Scientist: The surface this nanobody covers is mostly β-strand, with some adjoining loops, on the double-stranded RNA-binding domain (DRBM) of ribonuclease 3 from Latilactobacillus sakei subsp. sakei.

The target sequence is: DYKTNLQEFLQQDGEIEIDYQLLAEVGPSHDRQFEVDVLVGDRVLGSGVGRNKKAAEQAAAKKALEQLKA

The starting nanobody is: QWQLVESGGGLVQAGGSLRLSCTASGRTSGISNGGWYRQTAGNEREWVAFIFIDGSIYYADSVKGRFTISRDNAKNTVYLQMNSLKPEDTAVYYCARARLRGQGRGSVMYWGQGTPVTVSS

Folding the sequences together gives this model.
Amino acid sequence: DYKTNLQEFLQQDGEIEIDYQLLAEVGPSHDRQFEVDVLVGDRVLGSGVGRNKKAAEQAAAKKALEQLKA
Amino acid sequence: QWQLVESGGGLVQAGGSLRLSCTASGRTSGISNGGWYRQTAGNEREWVAFIFIDGSIYYADSVKGRFTISRDNAKNTVYLQMNSLKPEDTAVYYCARARLRGQGRGSVMYWGQGTPVTVSS
Repeated sequence: DYKTNLQEFLQQDGEIEIDYQLLAEVGPSHDRQFEVDVLVGDRVLGSGVGRNKKAAEQAAAKKALEQLKA
Repeated sequence: QWQLVESGGGLVQAGGSLRLSCTASGRTSGISNGGWYRQTAGNEREWVAFIFIDGSIYYADSVKGRFTISRDNAKNTVYLQMNSLKPEDTAVYYCARARLRGQGRGSVMYWGQGTPVTVSS
């Protein structure tokens, strides 16, 4: 679970508030795509796209982990 | 303060091509997502194509294989290449981009003024 892994990574040195925000939603009701950003404060750590908000959040967390560990 | 400038519309015969451009300026210059919607008289605006921040691209079924969306982040521009145009593609085309508001509080959709495209049979 990438959201859980991101939380553990960011909070290893203390409490950090993590926020997921819907950036864009496009397509017809039967074929929607969602873009979600994951943030700490005002800093976007990663973005992800998915067929629902939950999938987009997982993709955003995955991208954030990749960028933080690079 | 926030500007999206559209260009490239006009009149074209069926089977022809047009290329639409949408350039962001001012405080919108950092927005790297974007897409196109279109509207015919008496109907709701419909989604055509969108490119997300991560580079993922999605098209409406009615335009797949004929339209190509792309972007040039250095120029803050999103393009829509429209090939094999049909009379059914006649519409006002609107550029749209989404940006997070300051302090990460939600998003706002920015729209261009629209550029008319007419495809004659």

How do they meet?

Colleague: All structures and effects here come from computation, not experiment. Numbering runs sequentially along each chain, without an antibody scheme. The binder's framework Trp47 and its CDR2 cover the region around target Val26, while CDR3 lies over target Leu23. Every mutation is in the binder, and each mutant is built on and compared with the running best.

Scientist: What happens with p.Phe52Leu, p.Tyr58Glu and p.Gln103Pro together?

Colleague: In CDR2, Phe52 rests against target Val26, Gln33, Glu35 and Val49, while Tyr58 hydrogen-bonds to target Gln33 and contacts Val49. Gln103 in CDR3 grazes target Gly41 and Asp42. The mutant is disfavored by the calculation and has no reliable pose. Losing two aromatic rings may cost packing, but the three effects cannot be separated.

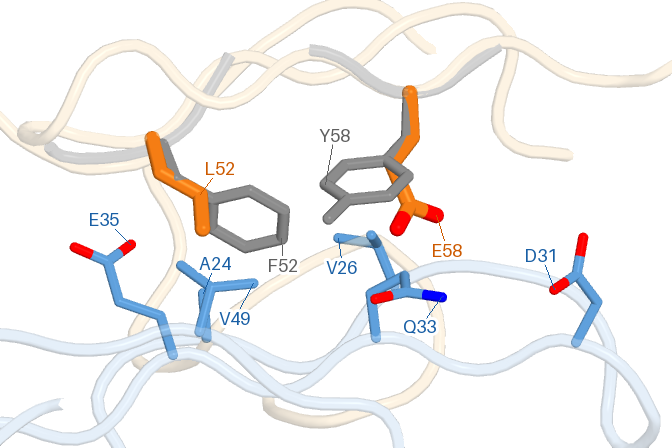
Mutations p.Phe52Leu and p.Tyr58Glu overlaid on the earlier pose near target Val26, Gln33 and Val49, with old side chains gray, new ones orange and target residues blue. Dashes in these pictures mark polar contacts in a single prediction; the discussion ignores those that don't recur across predictions.

Scientist: And p.Asn33Ile with p.Tyr58Trp?

Colleague: Asn33 in CDR1 only brushes target Leu23 and Glu35, and Tyr58 has its hydrogen bond to target Gln33. Predicted affinity is lower. The binder cannot be placed with confidence, so a poor fit of the bulkier side chains is only a guess.

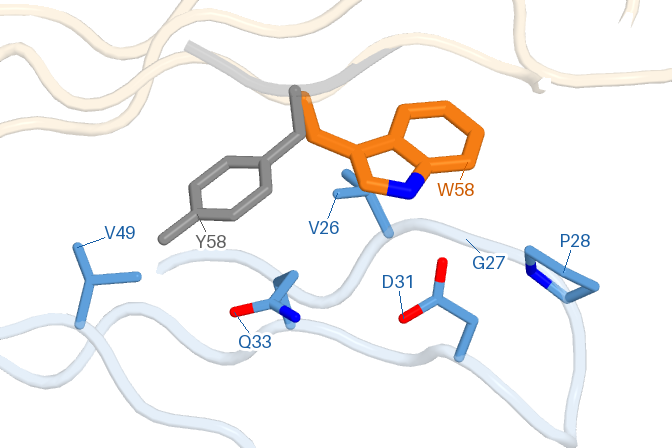
Mutation p.Tyr58Trp overlaid on the earlier pose, near target Val26, Asp31 and Gln33.

Scientist: What about p.Gln103His alone?

Colleague: Gln103 just reaches the target loop at Gly41 and Asp42. The predicted effect is negative. No dependable pose emerges, and such faint original contacts do not explain the loss.

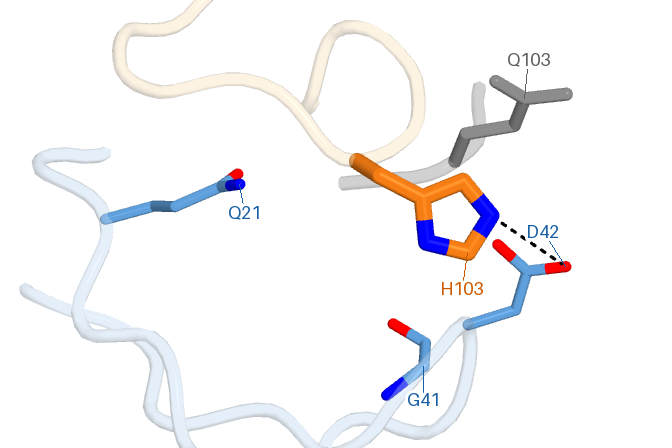
Mutation p.Gln103His with target Gln21, Gly41 and Asp42.

Scientist: How do p.Leu100Ile and p.Gly104Asn fare?

Colleague: In CDR3, Leu100 lies against target Leu23, Asp37 and Leu39, and Gly104 skims target Asp19 and Gln21. The calculation disfavors the pair and leaves its placement uncertain. Branching near the backbone or losing a flexible glycine could each alter the loop's shape.

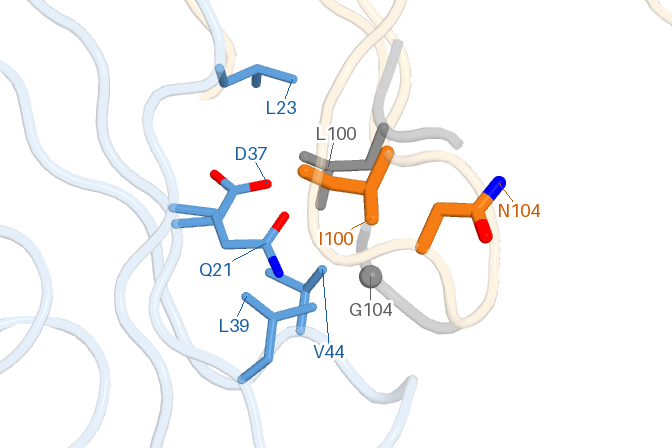
Mutations p.Leu100Ile and p.Gly104Asn near target Gln21, Leu23, Asp37 and Leu39.

Scientist: What does p.Phe50Ile do?

Colleague: Phe50 in CDR2 covers target Ala24 and Val26. Predicted affinity is lower, so the starting design remains the running best. There is no trustworthy pose, but isoleucine is also hydrophobic, which suggests that the ring's reach or flat shape matters.

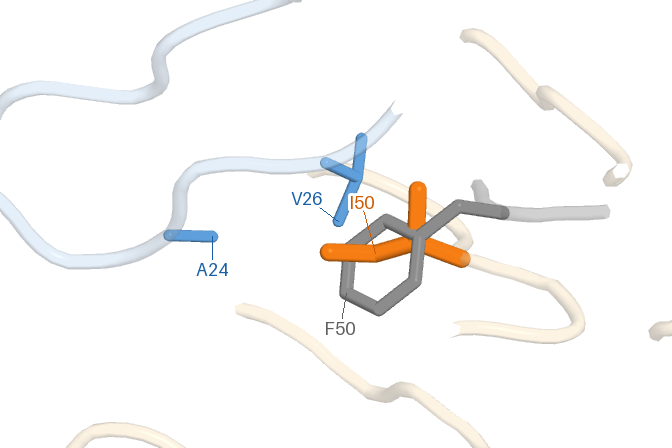
Mutation p.Phe50Ile beside target Ala24 and Val26.

Scientist: And p.Asn33Ser?

Colleague: Asn33 makes only glancing contact with target Leu23 and Glu35. The predicted effect is strongly positive, and this becomes the running best. Ser33 hydrogen-bonds to target Glu35, and the pose shifts. Binder Arg99 now leans on target Leu23 and forms a salt bridge with Asp37, while binder Leu100 leaves both and binder Ser107 loses its bond to the Leu23 backbone. The small hydroxyl side chain probably suits the carboxylate and lets the binder settle differently.

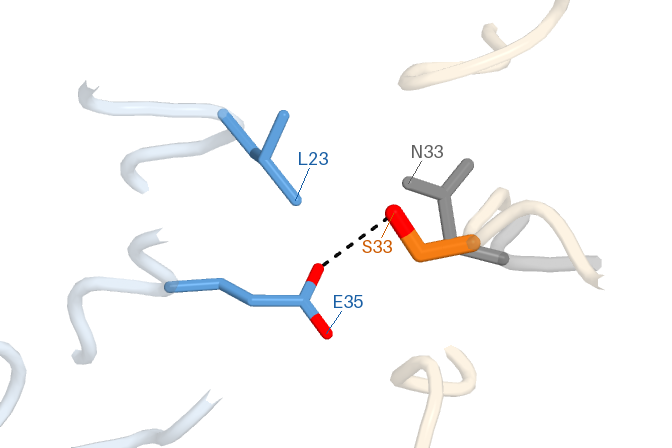
Mutation p.Asn33Ser beside target Leu23 and Glu35.

Scientist: What comes of p.Tyr58Phe with p.Arg105Pro?

Colleague: In the shifted pose, Tyr58 rests only on target Gln33. Arg105 in CDR3 forms a salt bridge with target Asp19 and touches Gln21. The pair is favored by the calculation and carried forward. Phe58 spreads across target Val26, Gly27, Asp31 and Gln33, while Pro105 has no lasting contact. Removing the hydroxyl may seat the ring better against this loop, though proline could also help by stiffening CDR3.

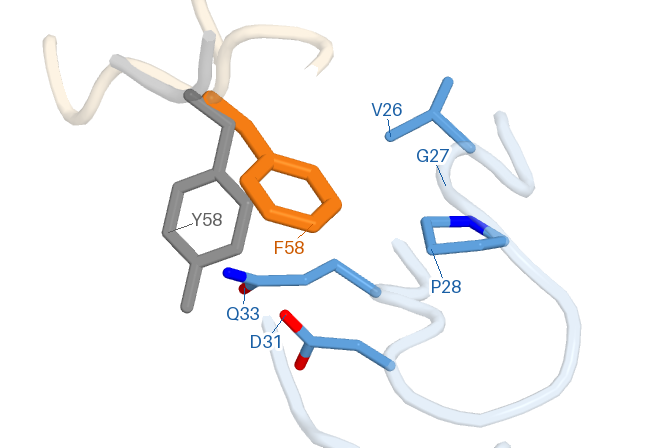
Mutation p.Tyr58Phe with target Val26, Gly27, Asp31 and Gln33.

Scientist: How about p.Phe58Ser and p.Gly106Arg?

Colleague: Phe58 holds that patch, whereas Gly106 in CDR3 hardly meets target Gln21. Predicted affinity is much lower. Ser58 only grazes target Gly27 and Gln33, and Arg106 finds no stable partner. Binder Ile53 and Asp54 gain contacts with target Ser47 and Val49, respectively, but the missing ring probably outweighs them.

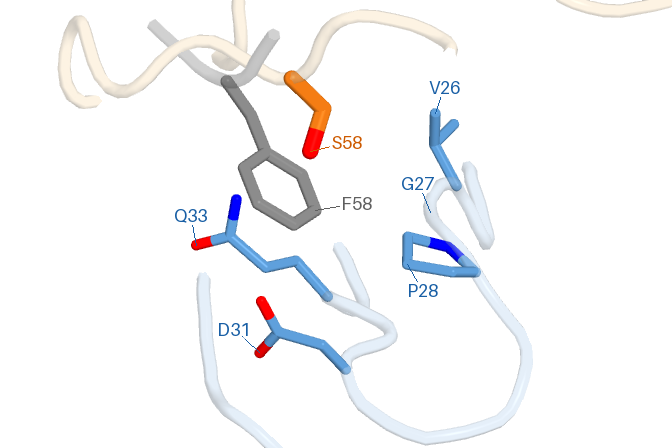
Mutation p.Phe58Ser near target Val26, Gly27 and Gln33.

Scientist: What if p.Phe58Tyr, p.Leu100Arg and p.Gly102Tyr are combined?

Colleague: Phe58 covers the same patch, while Leu100 and Gly102 in CDR3 have no persistent target contact. The predicted effect is negative. Tyr58 hydrogen-bonds to target Asp31 and keeps Gln33, but leaves Val26 and Gly27. Arg100 forms a salt bridge with target Asp37, bonds to Ser47 and touches Val44, while Tyr102 brushes target Asp42. Binder Arg99 loses target Leu23 and Asp37, and binder Met109 loses target Ala24. The new polar contacts may not repay the lost packing, though no single mutation can be blamed.

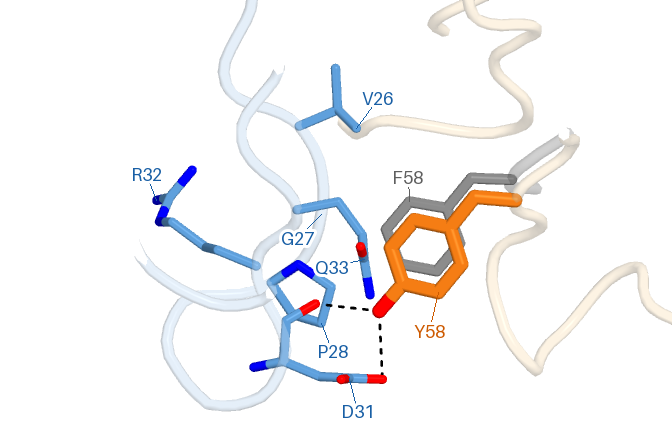
Mutation p.Phe58Tyr near target Val26, Asp31 and Gln33.

Scientist: And p.Phe58Asn by itself?

Colleague: It replaces the ring lying on target Val26, Gly27, Asp31 and Gln33. The calculation strongly disfavors it. Asn58 offers just a hydrogen bond to target Gln33, apparently a poor substitute for broad nonpolar contact.

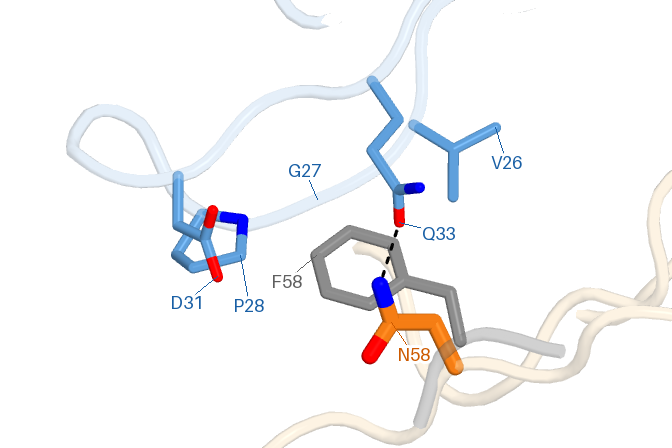
Mutation p.Phe58Asn with target Val26, Gly27, Asp31 and Gln33.

Scientist: What follows from p.Phe52Tyr plus p.Met109Leu?

Colleague: Phe52 sits among target Val26, Gln33, Glu35 and Val49, and Met109 in CDR3 touches target Ala24. Predicted affinity is far lower, with no convincing pose. An added hydroxyl may be hard to accommodate at position 52, but the methionine replacement could also contribute.

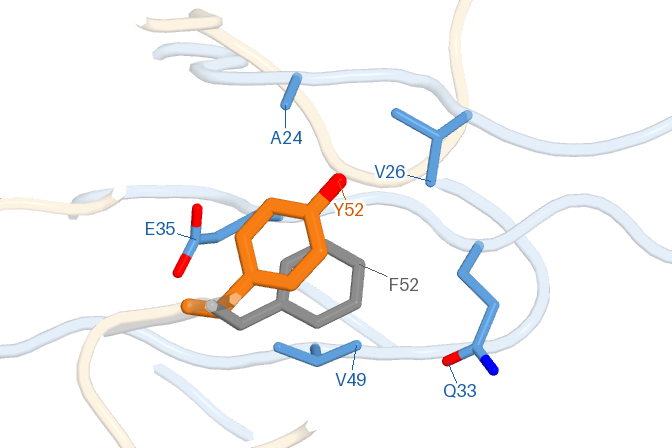
Mutation p.Phe52Tyr overlaid on the earlier pose, near target Val26, Gln33, Glu35 and Val49.

Scientist: And p.Phe52His with p.Gly106Ser?

Colleague: Phe52 has those same partners, and Gly106 lightly touches target Gln21. The predicted effect is strongly negative, and the binding arrangement is uncertain. A smaller, more polar ring may suit the target's valines poorly, or serine may restrict the CDR3 backbone.

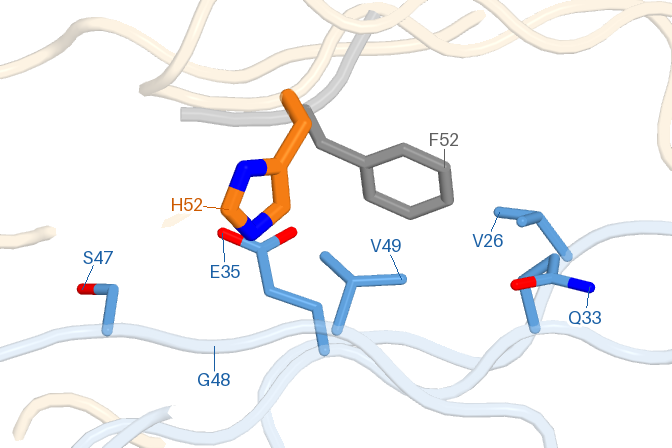
Mutation p.Phe52His with target Val26, Gln33, Glu35 and Val49.

Scientist: How does p.Phe58Leu compare?

Colleague: Phe58 spans target Val26, Gly27, Asp31 and Gln33. Leucine is strongly disfavored by the calculation. It keeps target Val26 and Gln33 but misses the loop residues between them. Binder Arg101 gains target Val44, while binder Arg99 and Met109 lose their packing on target Leu23 and Ala24. Hydrophobicity alone seems insufficient here without the ring's broad face.

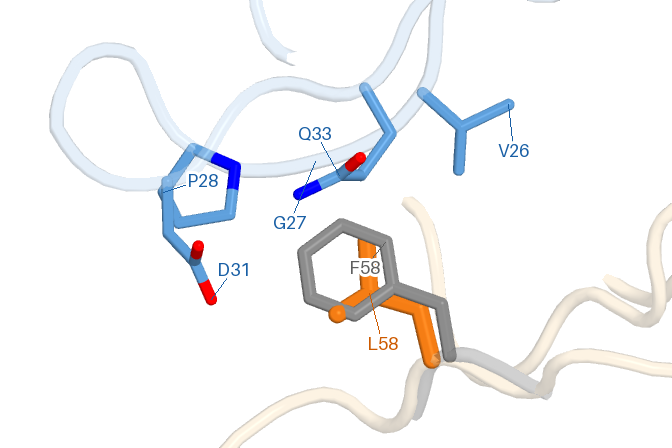
Mutation p.Phe58Leu beside target Val26, Gly27, Asp31 and Gln33.

Scientist: What about p.Asp54Ser and p.Pro105Glu?

Colleague: Asp54 in CDR2 skims target Val49, and Pro105 has no regular partner. Predicted affinity is much lower. Ser54 makes a backbone hydrogen bond to target Glu35, and Glu105 meets target Gln21. Binder Arg101 and Ser107 also gain contacts, but binder Ala98 and Arg99 leave target Leu23, and the salt bridge to target Asp37 breaks. Removing proline may let CDR3 rearrange unfavorably, although this pair cannot establish that.

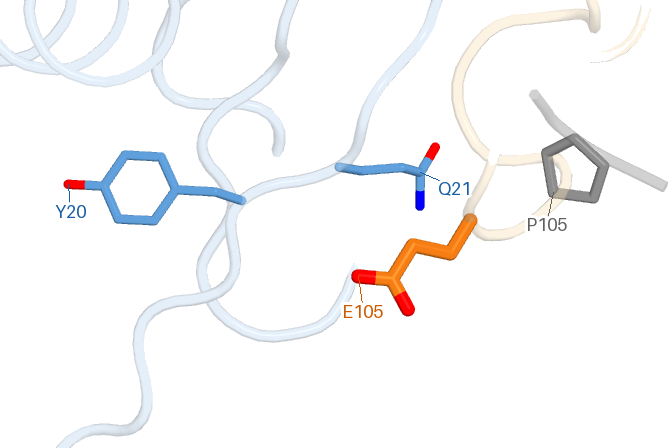
Mutation p.Pro105Glu near target Tyr20 and Gln21, with the old binder overlaid on the new pose.

Scientist: What happens with p.Leu100Arg, p.Gly102Tyr and p.Val108Pro?

Colleague: None of these CDR3 residues touches the target consistently beforehand. Predicted affinity is higher, making this the running best. Arg100 forms a salt bridge with target Asp37 and Pro108 rests on target Leu23, taking over both roles from binder Arg99. Tyr102 makes a backbone hydrogen bond to target Gln21, and binder Arg101 engages target Asp42 and Val44. Arg100 and Tyr102 also appear in the disfavored mutant carrying Tyr58, so keeping Phe58, adding a rigid, nonpolar Pro108, or both may make the difference.

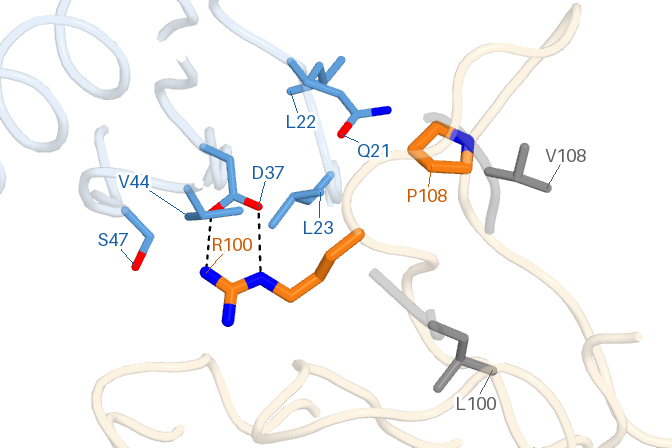
Mutations p.Leu100Arg and p.Val108Pro near target Leu23 and Asp37, with the old binder overlaid on the new pose.

Scientist: And p.Arg101Lys, p.Tyr102Leu and p.Pro108Asn?

Colleague: Arg101 hydrogen-bonds to the backbone of target Asp42 and lies on Val44, Tyr102 bonds to target Gln21, and Pro108 covers target Leu23. The calculation disfavors this mutant. None of the replacements holds a steady contact, although binder Arg100 picks up target Val44. The cost probably reflects those lost CDR3 contacts, in unknown shares.

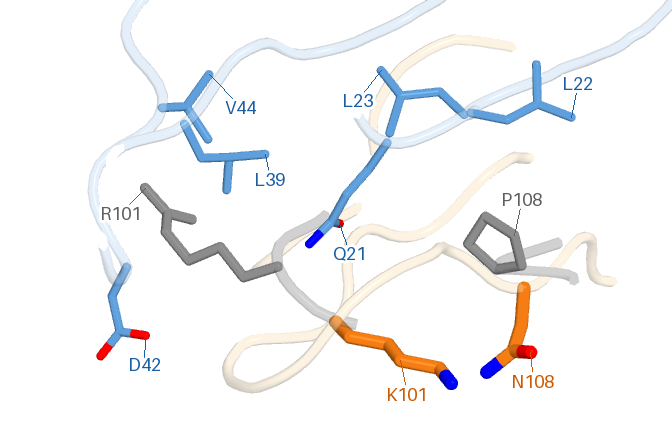
Mutations p.Arg101Lys and p.Pro108Asn with target Leu23, Asp42 and Val44.

Scientist: How do p.Ser33Arg, p.Phe52Met and p.Pro108Arg fare?

Colleague: Ser33 bonds to target Glu35, Phe52 occupies the patch by target Val26 and Val49, and Pro108 sits on target Leu23. The predicted effect is strongly negative. Arg33 forms salt bridges with target Glu35 and Asp37 and bonds to Ser47. Met52 keeps the ring's partners, but Arg108 only grazes target Leu22 and Leu23. Binder Phe58, Arg101 and Tyr102 lose target Gly27, Val44 and Gln21, respectively. The long arginines may disturb the surrounding fit by more than the salt bridges can repay.

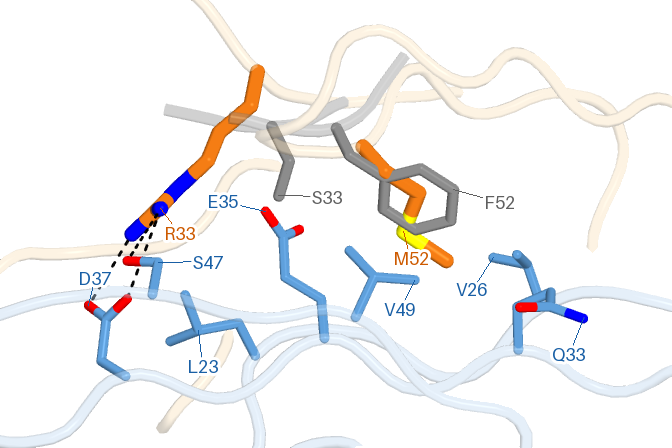
Mutations p.Phe52Met and p.Ser33Arg near target Val26, Glu35, Asp37 and Val49.

Scientist: What does p.Arg101Tyr do?

Colleague: Arg101 contacts target Val44 and bonds to the Asp42 backbone. Predicted affinity is lower. Tyr101 lies against both residues but lacks the hydrogen bond, suggesting that the bond, or a positive charge near this acidic loop, is useful.

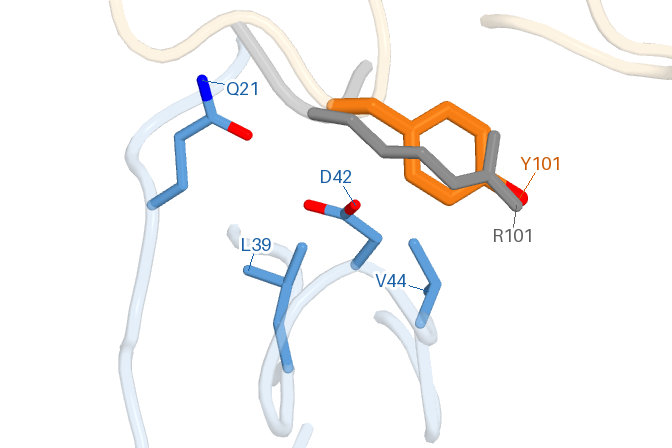
Mutation p.Arg101Tyr beside target Asp42 and Val44.

Scientist: And p.Ile53Leu with p.Phe58Asn?

Colleague: Ile53 in CDR2 touches target Glu35 and makes a backbone hydrogen bond to it, while Phe58 covers target Val26, Gly27, Asp31 and Gln33. The pair is strongly disfavored by the calculation. Leu53 preserves both interactions, whereas Asn58 only bonds to target Gln33. Since p.Phe58Asn alone is also strongly disfavored, it probably accounts for much of the loss.

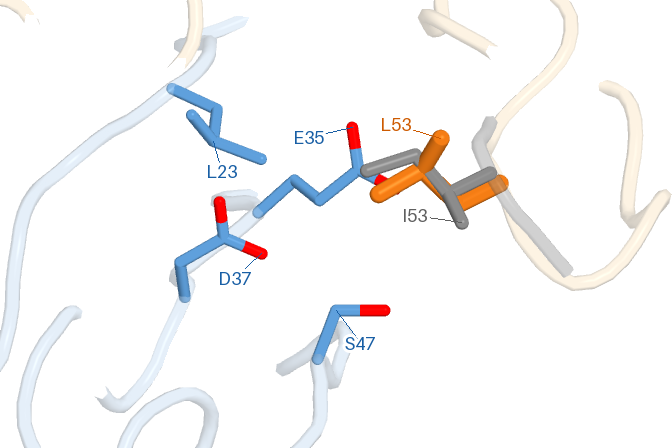
Mutation p.Ile53Leu with target Leu23, Glu35, Asp37 and Ser47.

Scientist: Which design comes out best overall?

Colleague: The one carrying p.Asn33Ser, p.Tyr58Phe, p.Leu100Arg, p.Gly102Tyr, p.Arg105Pro and p.Val108Pro. The calculation favors it by a wide margin over the start and models its interface with confidence.

Its sequence is: QWQLVESGGGLVQAGGSLRLSCTASGRTSGISSGGWYRQTAGNEREWVAFIFIDGSIFYADSVKGRFTISRDNAKNTVYLQMNSLKPEDTAVYYCARARRRYQGPGSPMYWGQGTPVTVSS

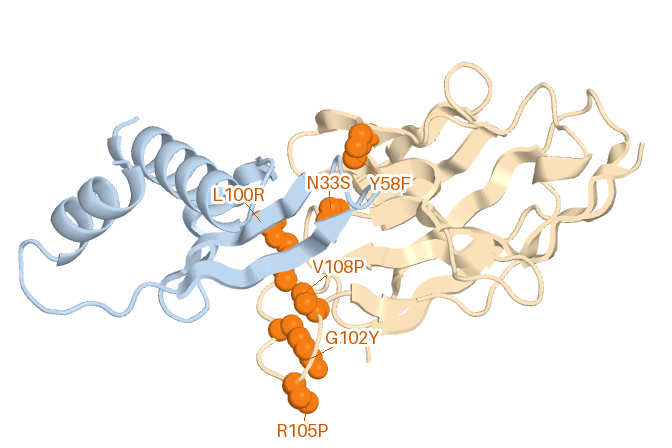
The whole final complex, with the target pale blue, the binder pale orange and side chains that differ from the start as orange spheres.

Scientist: So what does this target want from a binder?

Colleague: The predictions favor an aromatic cluster around target Val26, supplied by binder Trp47, Phe50, Phe52 and Phe58. The case for phenylalanine is clearest at 58 and has direct support at 50. Every replacement at 52 is disfavored, but always alongside other mutations, and Trp47 is never varied.

Toward the target's acidic residues, they favor a small hydrogen-bond donor, binder Ser33, and the backbone bond of binder Ile53 at Glu35, with binder Arg100 at Asp37 and binder Arg101 at the Asp42 backbone. Compact, nonpolar binder residues, Ala98 and Pro108, cover target Leu23, and binder Tyr102 adds a backbone bond to target Gln21, though the favored CDR3 mutations are supported only in combination.

The predictions argue against shrinking the phenylalanines or making them polar, and against adding hydrogen bonds or salt bridges at the expense of existing packing.